# Side-chain choices in a minibinder against an acyl-CoA thioesterase

The target was an acyl-CoA thioesterase from the PVC group.

Target sequence: MEKADTVRFDNYKVIKPEDLNHYGYLFGGKLLQWVDEFSWIAASIEFPNHSFVTLEMDKVEFRRSVRQGAILQFAIEKIYQGRASVKYQVKVFVKNDPAENHHEIFRTNVTFVSVDSNQKIRPIFTH

Starting minibinder sequence: MSERERLRREYERKVRPLMKDFFKKLKKAKDEDEAERIINEAAAKLFQLVFDYVQAAFAVDGGDVTIDGSIIALIFLFMRDPKLALQYVASN

Structure prediction before any mutation:
């Protein structure tokens, strides 16, 4: 089985007032939800006609707080593909802070498994 | 014991009963719509605990904060697939 070419995805979010709690910090699990959503989107684009569910998330590394007006880049790269699974590395950077160069604020890896309509594990097919 | 370690232990102490209550409620769910509501409620509570811990830990020394992703991944699995969540608890 030949390995597919490396696929990279970028997604962006502007942090709006409704994303923040009343202390001015990113609300609850918004970051985690975007990480899962954007990595799931990457899997779905790379392997259309497949259904994916989250199987595993590696250690989640938080490096900085996020403030209103931040533009976040979600940089997603496939780092492993198994028979029925795919793993993406997710890094999040702040892109619009003139006091900081492209600082990485968050990192994890997310593993998805391919499933059929009965939620049984299904191999990934590239043809 | 460092302040970072105290905060991490406090976070873990709060997560344990949250997850216990979540599985208890999920086991009683009658359909996928009810399971979805239970899962979304647990997710909101968990993510708030994560956020509170991370912010408090940042305030200590500004260093990186690492948490285990297992519970987070489980919640995302169930959020995307409430039918699987019902099957999971039914097998106990």
């Amino acid at each position: 089985m030949e390995k597919a070419d490396t696929v990279r995805f970028d997604n962006y979010k502007v942090i709006k007032p409704e994303d923040l709690n009343h202390y001015g910090y990113l609300f609850g699990g918004k970051l985690l939800q975007w990480v899962d959503e954007f990595s799931w989107i990457a899997a779905s684009i790379e392997f259309p006609n497949h259904s994916f569910v989250t199987l595993e998330m590696d250690k989640v590394e938080f490096r900085r707080s996020v403030r209103q007006g931040a533009i976040l880049q979600f940089a997603i790269e496939k780092i492993y593909q198994g028979r029925a699974s795919v793993k993406y590395q997710v890094k999040v950077f702040v892109k619009n802070d003139p006091a900081e160069n492209h600082h990485e604020i968050f990192r994890t890896n997310v593993t998805f498994v391919s499933v059929d309509s009965n939620q049984k594990i299904r191999p990934i097919f590239t043809h | 014991m460092s302040e970072r370690e105290r905060l991490r232990r406090e976070y873990e102490r709060k997560v344990r009963p949250l997850m216990k209550d979540f599985f208890k409620k999920l086991k009683k769910a009658k359909d996928e719509d009810e399971a979805e509501r239970i899962i979304n409620e647990a997710a909101a509570k968990l993510f708030q605990l994560v956020f509170d811990y991370v912010q408090a830990a940042f305030a200590v020394d500004g260093g990186d904060v690492t948490i285990d992703g297992s519970i987070i991944a489980l919640i995302f699995l169930f959020m995307r697939d409430p039918k699987l969540a019902l099957q999971y608890v039914a097998s106990n």

All structures and binding effects described here were computed, and confirming them would take experiments.

## Along the target's strands

The first variant carried L77E in binder helix 3, where Leu77 rested against target Val53. The substitution was predicted to weaken binding, so the starting design remained the baseline. Glu77 kept the Val53 contact, and both it and binder Arg80 formed hydrogen bonds to target Thr54. These bonds may not have repaid the cost of bringing a negative charge to a site that already included the target's acidic Asp36, Glu37 and Glu56.

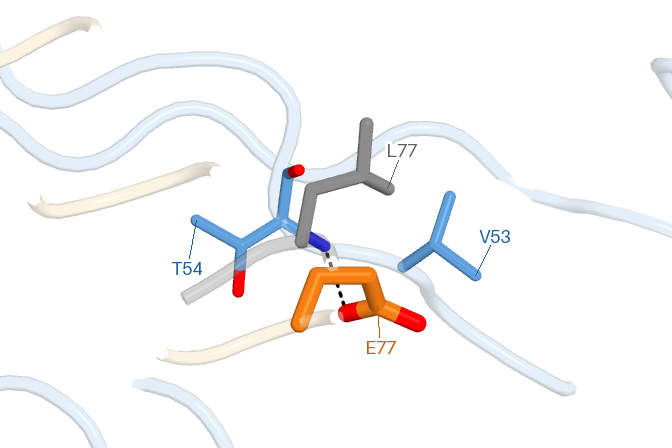
L77E is shown with the old side chain in gray, the new one in orange, and target Val53 and Thr54 in blue. These views use one predicted model apiece and draw its polar contacts as dashes; the discussion ignores those that don't recur across predictions.

In binder strand 1, T66L replaced a threonine that touched target Lys59. Predicted binding was essentially unchanged, and the substitution was not kept. Leu66 reached target Glu61 as well as Lys59, but extra contact with these flexible, charged side chains was apparently worth little.

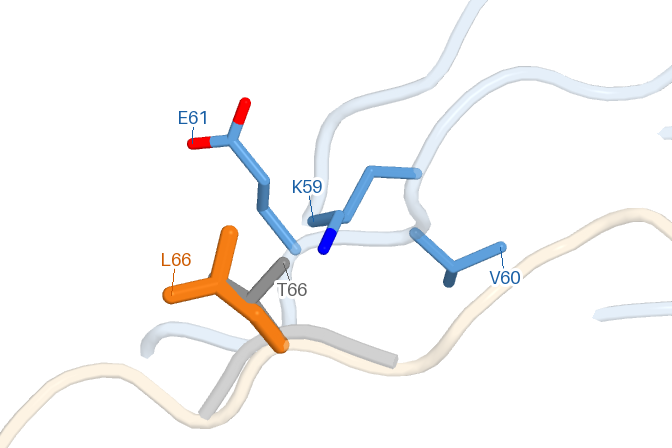
T66L is shown beside target Lys59, Val60 and Glu61.

G69N added a side chain in binder helix 3, where Gly69 only grazed the target stretch from Met57 to Val60. This was predicted to weaken binding severely. The complex could not be modelled reliably, leaving no new contacts to interpret. Glycine allows a very close approach between chains, and there was probably too little room for asparagine.

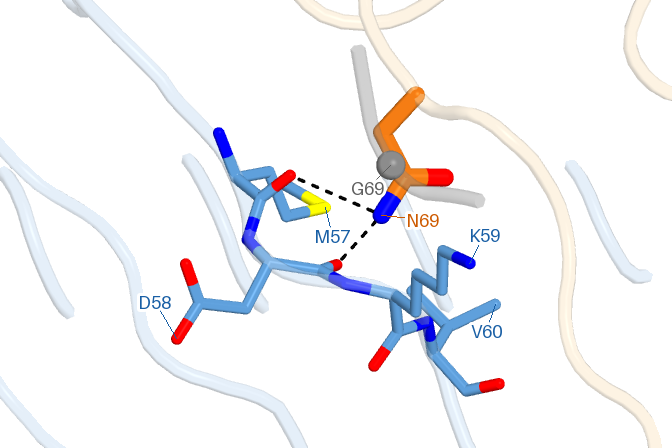
G69N is shown with target Met57, Asp58, Lys59 and Val60.

V65K altered binder strand 1, where Val65 shared a backbone hydrogen bond with target Phe62. A large loss of binding was predicted, and no dependable bound arrangement emerged. Lysine has the same backbone groups as valine, so the likely problem was its long, charged side chain, which may have unsettled the strand or its nonpolar surroundings.

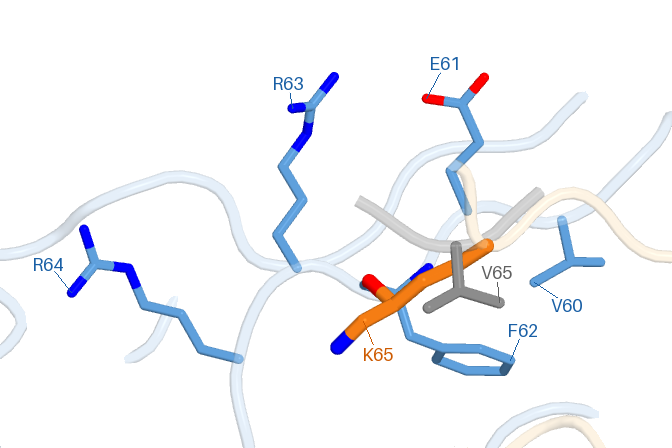
V65K is shown alongside the target segment from Val60 to Arg64.

Phe58, in binder helix 2, lay against target Phe62, Arg63 and Arg64. The substitution F58T was predicted to weaken binding greatly, and the binder's placement became uncertain. A phenyl ring can cover both an aromatic neighbour and the hydrocarbon stems of arginines, a surface that threonine was presumably too small to span.

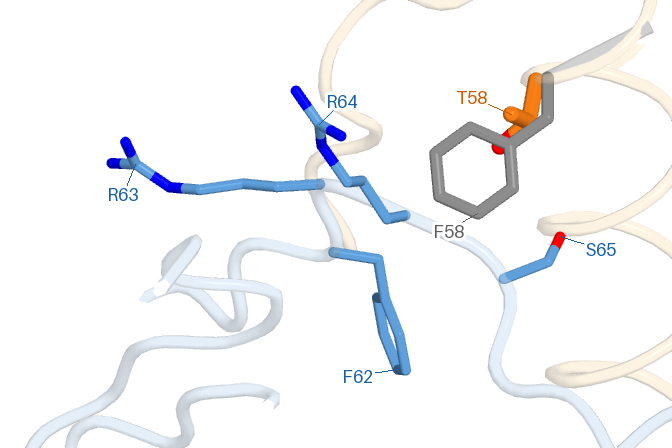
F58T is laid onto the baseline's pose, with target Phe62, Arg63, Arg64 and Ser65.

A73L enlarged a residue of binder helix 3 that sat against target Glu56 and Met57. The variant was predicted to bind more weakly. Leu73 kept both neighbours and reached target Thr54, but elsewhere binder Phe47, Ile72 and Phe76 lost contact with target Leu32, Met57 and Asp36, respectively. The added bulk seemed to prop the surfaces apart, gaining a local contact at the expense of the surrounding fit.

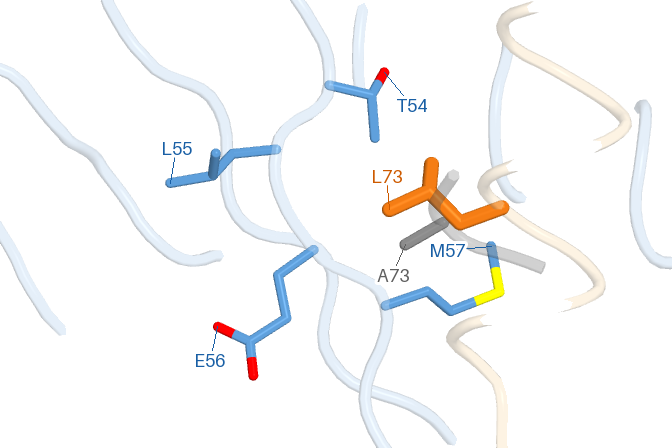
A73L is shown with target Thr54, Leu55, Glu56 and Met57.

G69W placed tryptophan where binder Gly69 had lightly brushed target residues 57 to 60. Like asparagine, it was predicted to weaken binding sharply and gave no reliable complex. The large ring probably found no pocket to enter, which supported the idea that this position had to stay small.

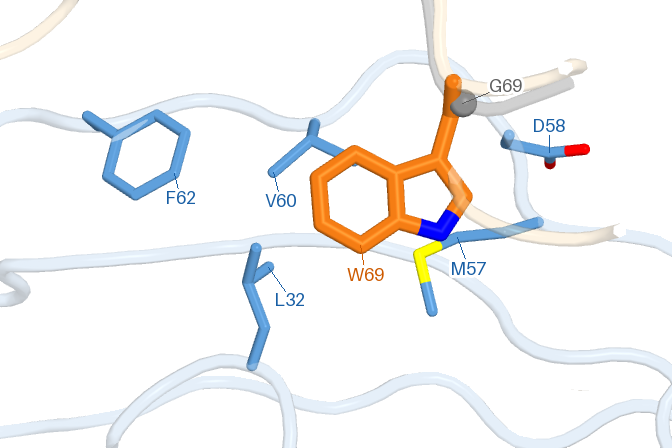
G69W is laid onto the baseline's pose, with target Leu32, Met57, Asp58, Val60 and Phe62.

## The two flanks, near target Arg63 and Val53

D64V changed the binder loop leading into strand 1, where Asp64 touched target Arg63. It was predicted to strengthen binding, and this variant became the baseline. Val64 contacted both Glu61 and Arg63 of the target, while binder Thr66 shifted from target Lys59 to Glu61. The aspartate had formed no salt bridge with Arg63, so valine may have relieved repulsion from Glu61 at little cost while fitting against the nonpolar parts of both side chains.

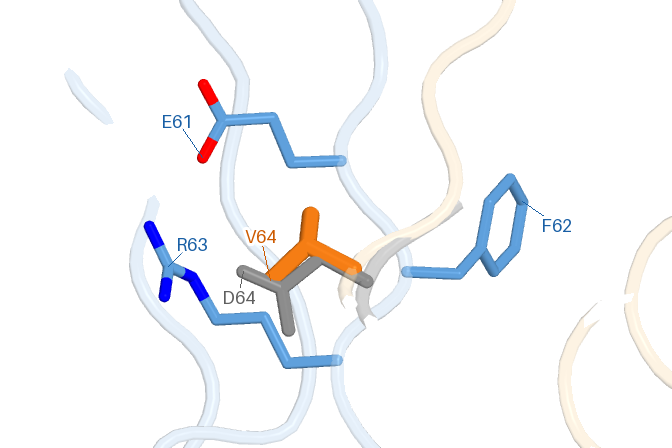
D64V is shown beside target Glu61, Phe62 and Arg63.

In binder helix 3, R80W removed an arginine that formed a salt bridge with target Asp36 and leaned on target Trp40. Predicted binding stayed about level, and the baseline kept its arginine. Trp80 made no lasting contact with the target, which suggested that the original interactions contributed little net energy. Salt bridges often do little more than repay the cost of taking their charges out of water.

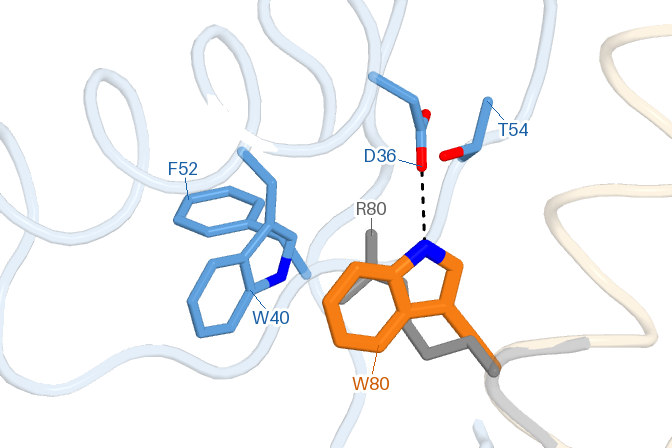
R80W is shown with target Asp36, Trp40, Phe52 and Thr54.

F58G removed the whole binder side chain that covered target Phe62, Arg63 and Arg64. The prediction was for much weaker binding. Gly58 had no stable contact with the target, and glycine may also have loosened helix 2. Since threonine had fared badly too, loss of the ring was the simplest shared explanation.

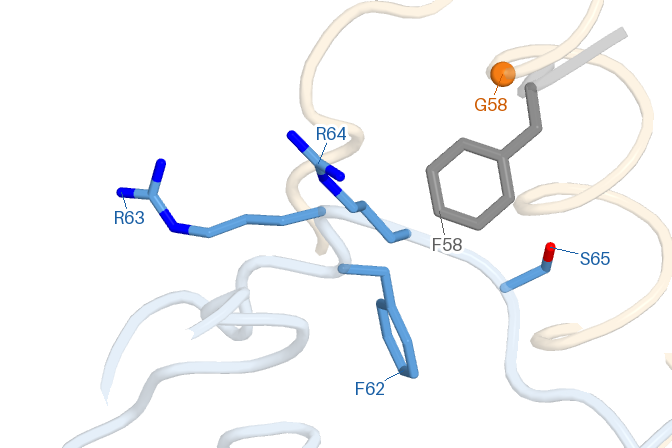
F58G is shown with target Phe62, Arg63, Arg64 and Ser65.

L77K put a positive charge in place of the binder leucine next to target Val53. This substitution was predicted to strengthen binding and joined D64V in the baseline. Lys77 still touched Val53, binder Leu84 now reached it too, and binder Thr66 lost its contact with target Glu61. Glutamate and lysine both preserved the Val53 contact yet had opposite effects, pointing to charge as the likely difference. Lysine plausibly complemented the site's acidic residues even without a direct salt bridge.

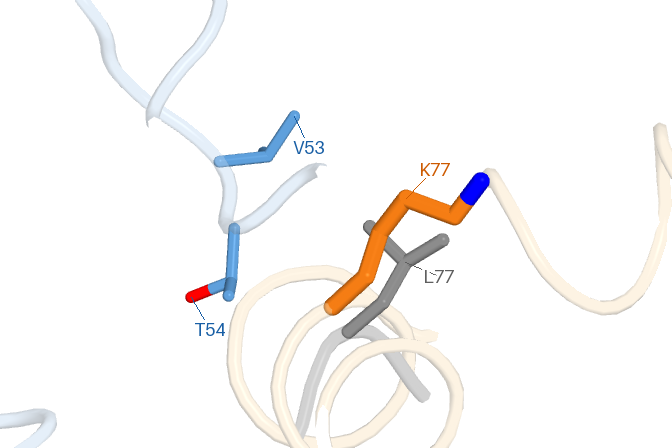
L77K is shown next to target Val53 and Thr54.

## Binder helices 2 and 3

I72T introduced a smaller, polar residue in binder helix 3, where Ile72 nestled against target Leu32 and Met57. Binding was predicted to weaken. Thr72 retained both partners, and binder Thr66 regained target Glu61, so the pattern of contacts alone did not explain the result. Threonine probably filled the space less well and placed a hydroxyl group in oily surroundings.

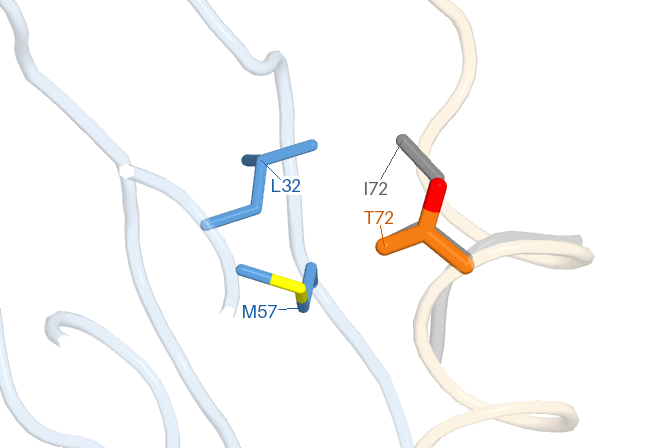
I72T is shown with target Leu32 and Met57.

F51D exchanged a ring for a short acidic side chain in binder helix 2, where Phe51 lay against target Asn21 and Tyr25. The exchange was predicted to strengthen binding, making F51D/D64V/L77K the baseline. Asp51 hydrogen-bonded to target Asn21 and the backbone of Gly28, and also touched Phe27. Nearby, binder Phe47 gained target Phe27, binder Phe58 gained target Ser65, and binder Gln55 moved from target Tyr25 to Tyr23.

Target Gly28 sat at the start of a helix, where exposed backbone NH groups generally welcome a carboxylate. Aspartate likely satisfied polar groups that phenylalanine could only cover, and its smaller size may have let its neighbours settle closer.

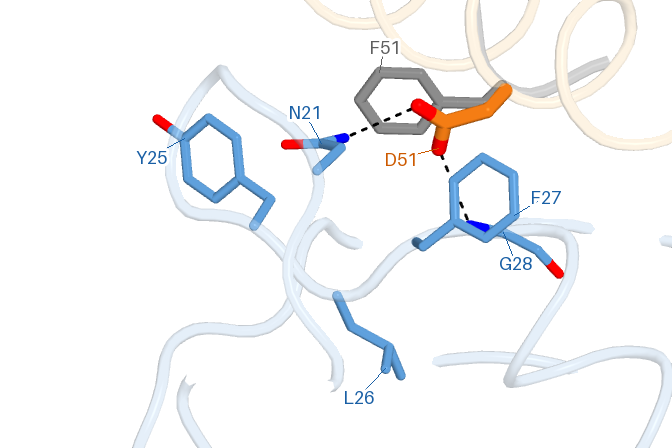
F51D is shown with target Asn21, Tyr25, Leu26, Phe27 and Gly28.

D33E lengthened an acidic residue of binder helix 2 that had no persistent contact with the target. It made no appreciable difference to predicted binding and was not carried forward. Glu33 also stayed clear of the target, as expected for a conservative substitution away from the interface.

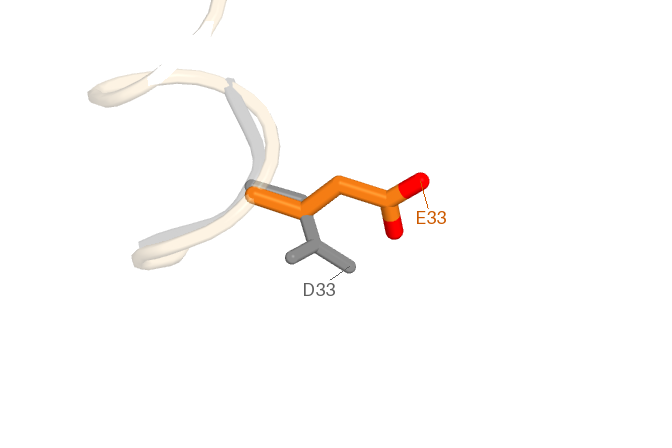
D33E is shown with no target residue close enough to be drawn.

G69S placed a small polar side chain on binder helix 3, where Gly69 now skimmed target Met57 and Val60. Serine was predicted to weaken binding, though less drastically than asparagine or tryptophan had. Ser69 touched Met57 and hydrogen-bonded to the target backbone at Met57 and Asp58, while binder Gln48 gained target Phe27. Even this modest addition may have cost more in crowding and lost hydration than the new bonds returned.

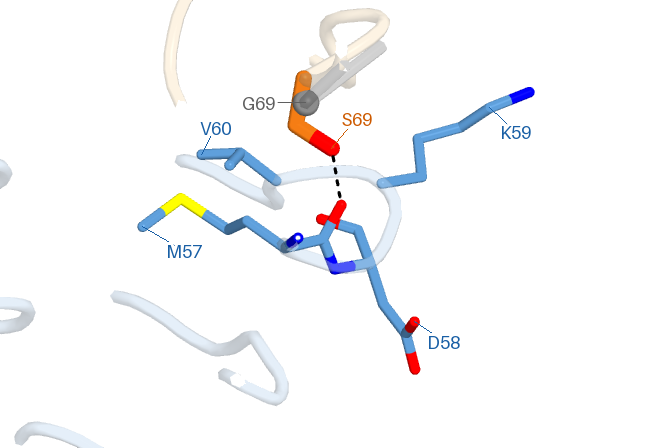
G69S is shown with target Met57, Asp58, Lys59 and Val60.

## Contacts at target Phe62 and Asp36

V65L altered the binder strand residue whose backbone paired with target Phe62. Predicted binding was about the same, and valine stayed in the baseline. Leu65 preserved the backbone bond, and binder Gln87 gained a hydrogen bond to target Gln119 without evident benefit. Set beside V65K, this suggested that the position tolerated some extra bulk if the side chain remained nonpolar.

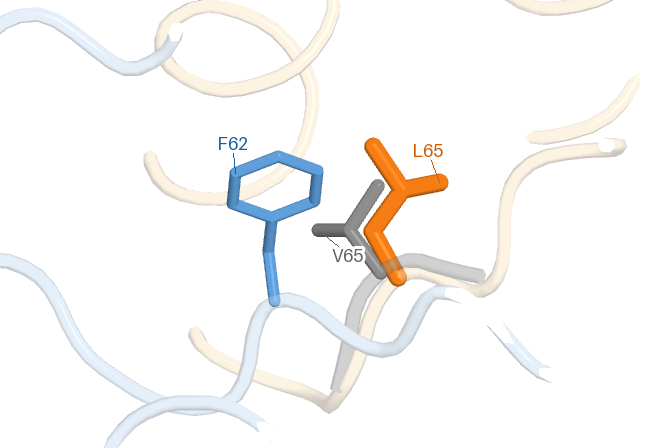
V65L is shown beside target Phe62.

R80I replaced the binder arginine that paired with target Asp36 and touched Trp40. It was predicted neither to strengthen nor to weaken binding appreciably, and it was not adopted. Ile80 contacted target Val53 instead, binder Gln87 hydrogen-bonded to target Gln119, and binder Phe58 lost target Ser65. As with tryptophan, the salt bridge appeared dispensable.

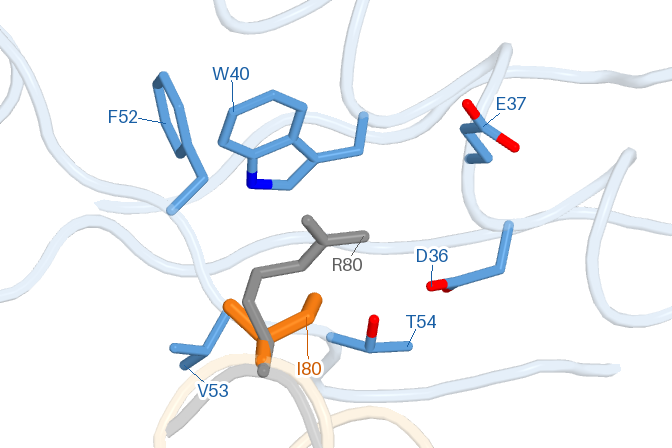
R80I is shown with target Asp36, Glu37, Trp40, Phe52, Val53 and Thr54.

## The interface as a whole

The best design of the series carried F51D/D64V/L77K. Its interface was modelled with confidence, and it was predicted to bind far more strongly than the starting design.

Final minibinder sequence: MSERERLRREYERKVRPLMKDFFKKLKKAKDEDEAERIINEAAAKLFQLVDDYVQAAFAVDGGVVTIDGSIIALIFKFMRDPKLALQYVASN

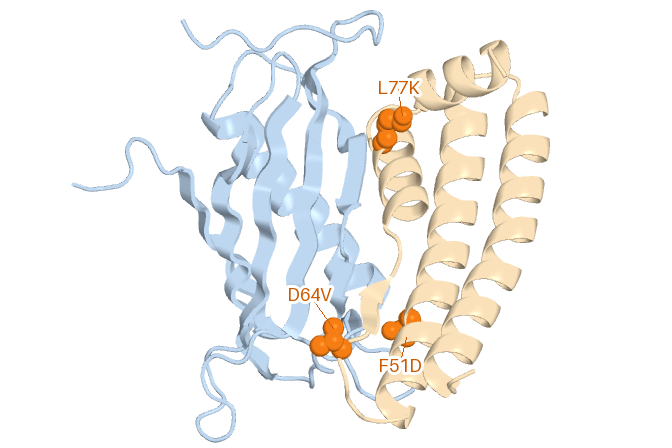
The final complex is shown with the target in pale blue, the binder in pale orange and the F51D/D64V/L77K side chains as orange spheres.

The predictions favored a snug nonpolar core beside a short strand pairing. Binder position 58 called for a large side chain such as phenylalanine over target Phe62 to Arg64, and position 72 for a hydrophobic one against target Leu32 and Met57. Binder Val65 and Ile67 paired with the target backbone at Phe62 and Val60, with valine or leucine acceptable at 65. Binder Phe47, Val50, Val54 and Phe76 completed the modelled core, although they were never varied.

Around that core, the predictions favored aspartate at binder position 51 for target Asn21 and Gly28, valine at 64 beside target Glu61 and Arg63, and lysine at 77 against target Val53. Binder positions 33, 66 and 80 were indifferent to the substitutions tried. The binder changes to avoid were adding a side chain at Gly69, enlarging Ala73, shrinking Phe58, making Ile72 polar, and placing lysine at 65 or glutamate at 77. At positions 69 and 73, staying small served predicted binding better than gaining contacts.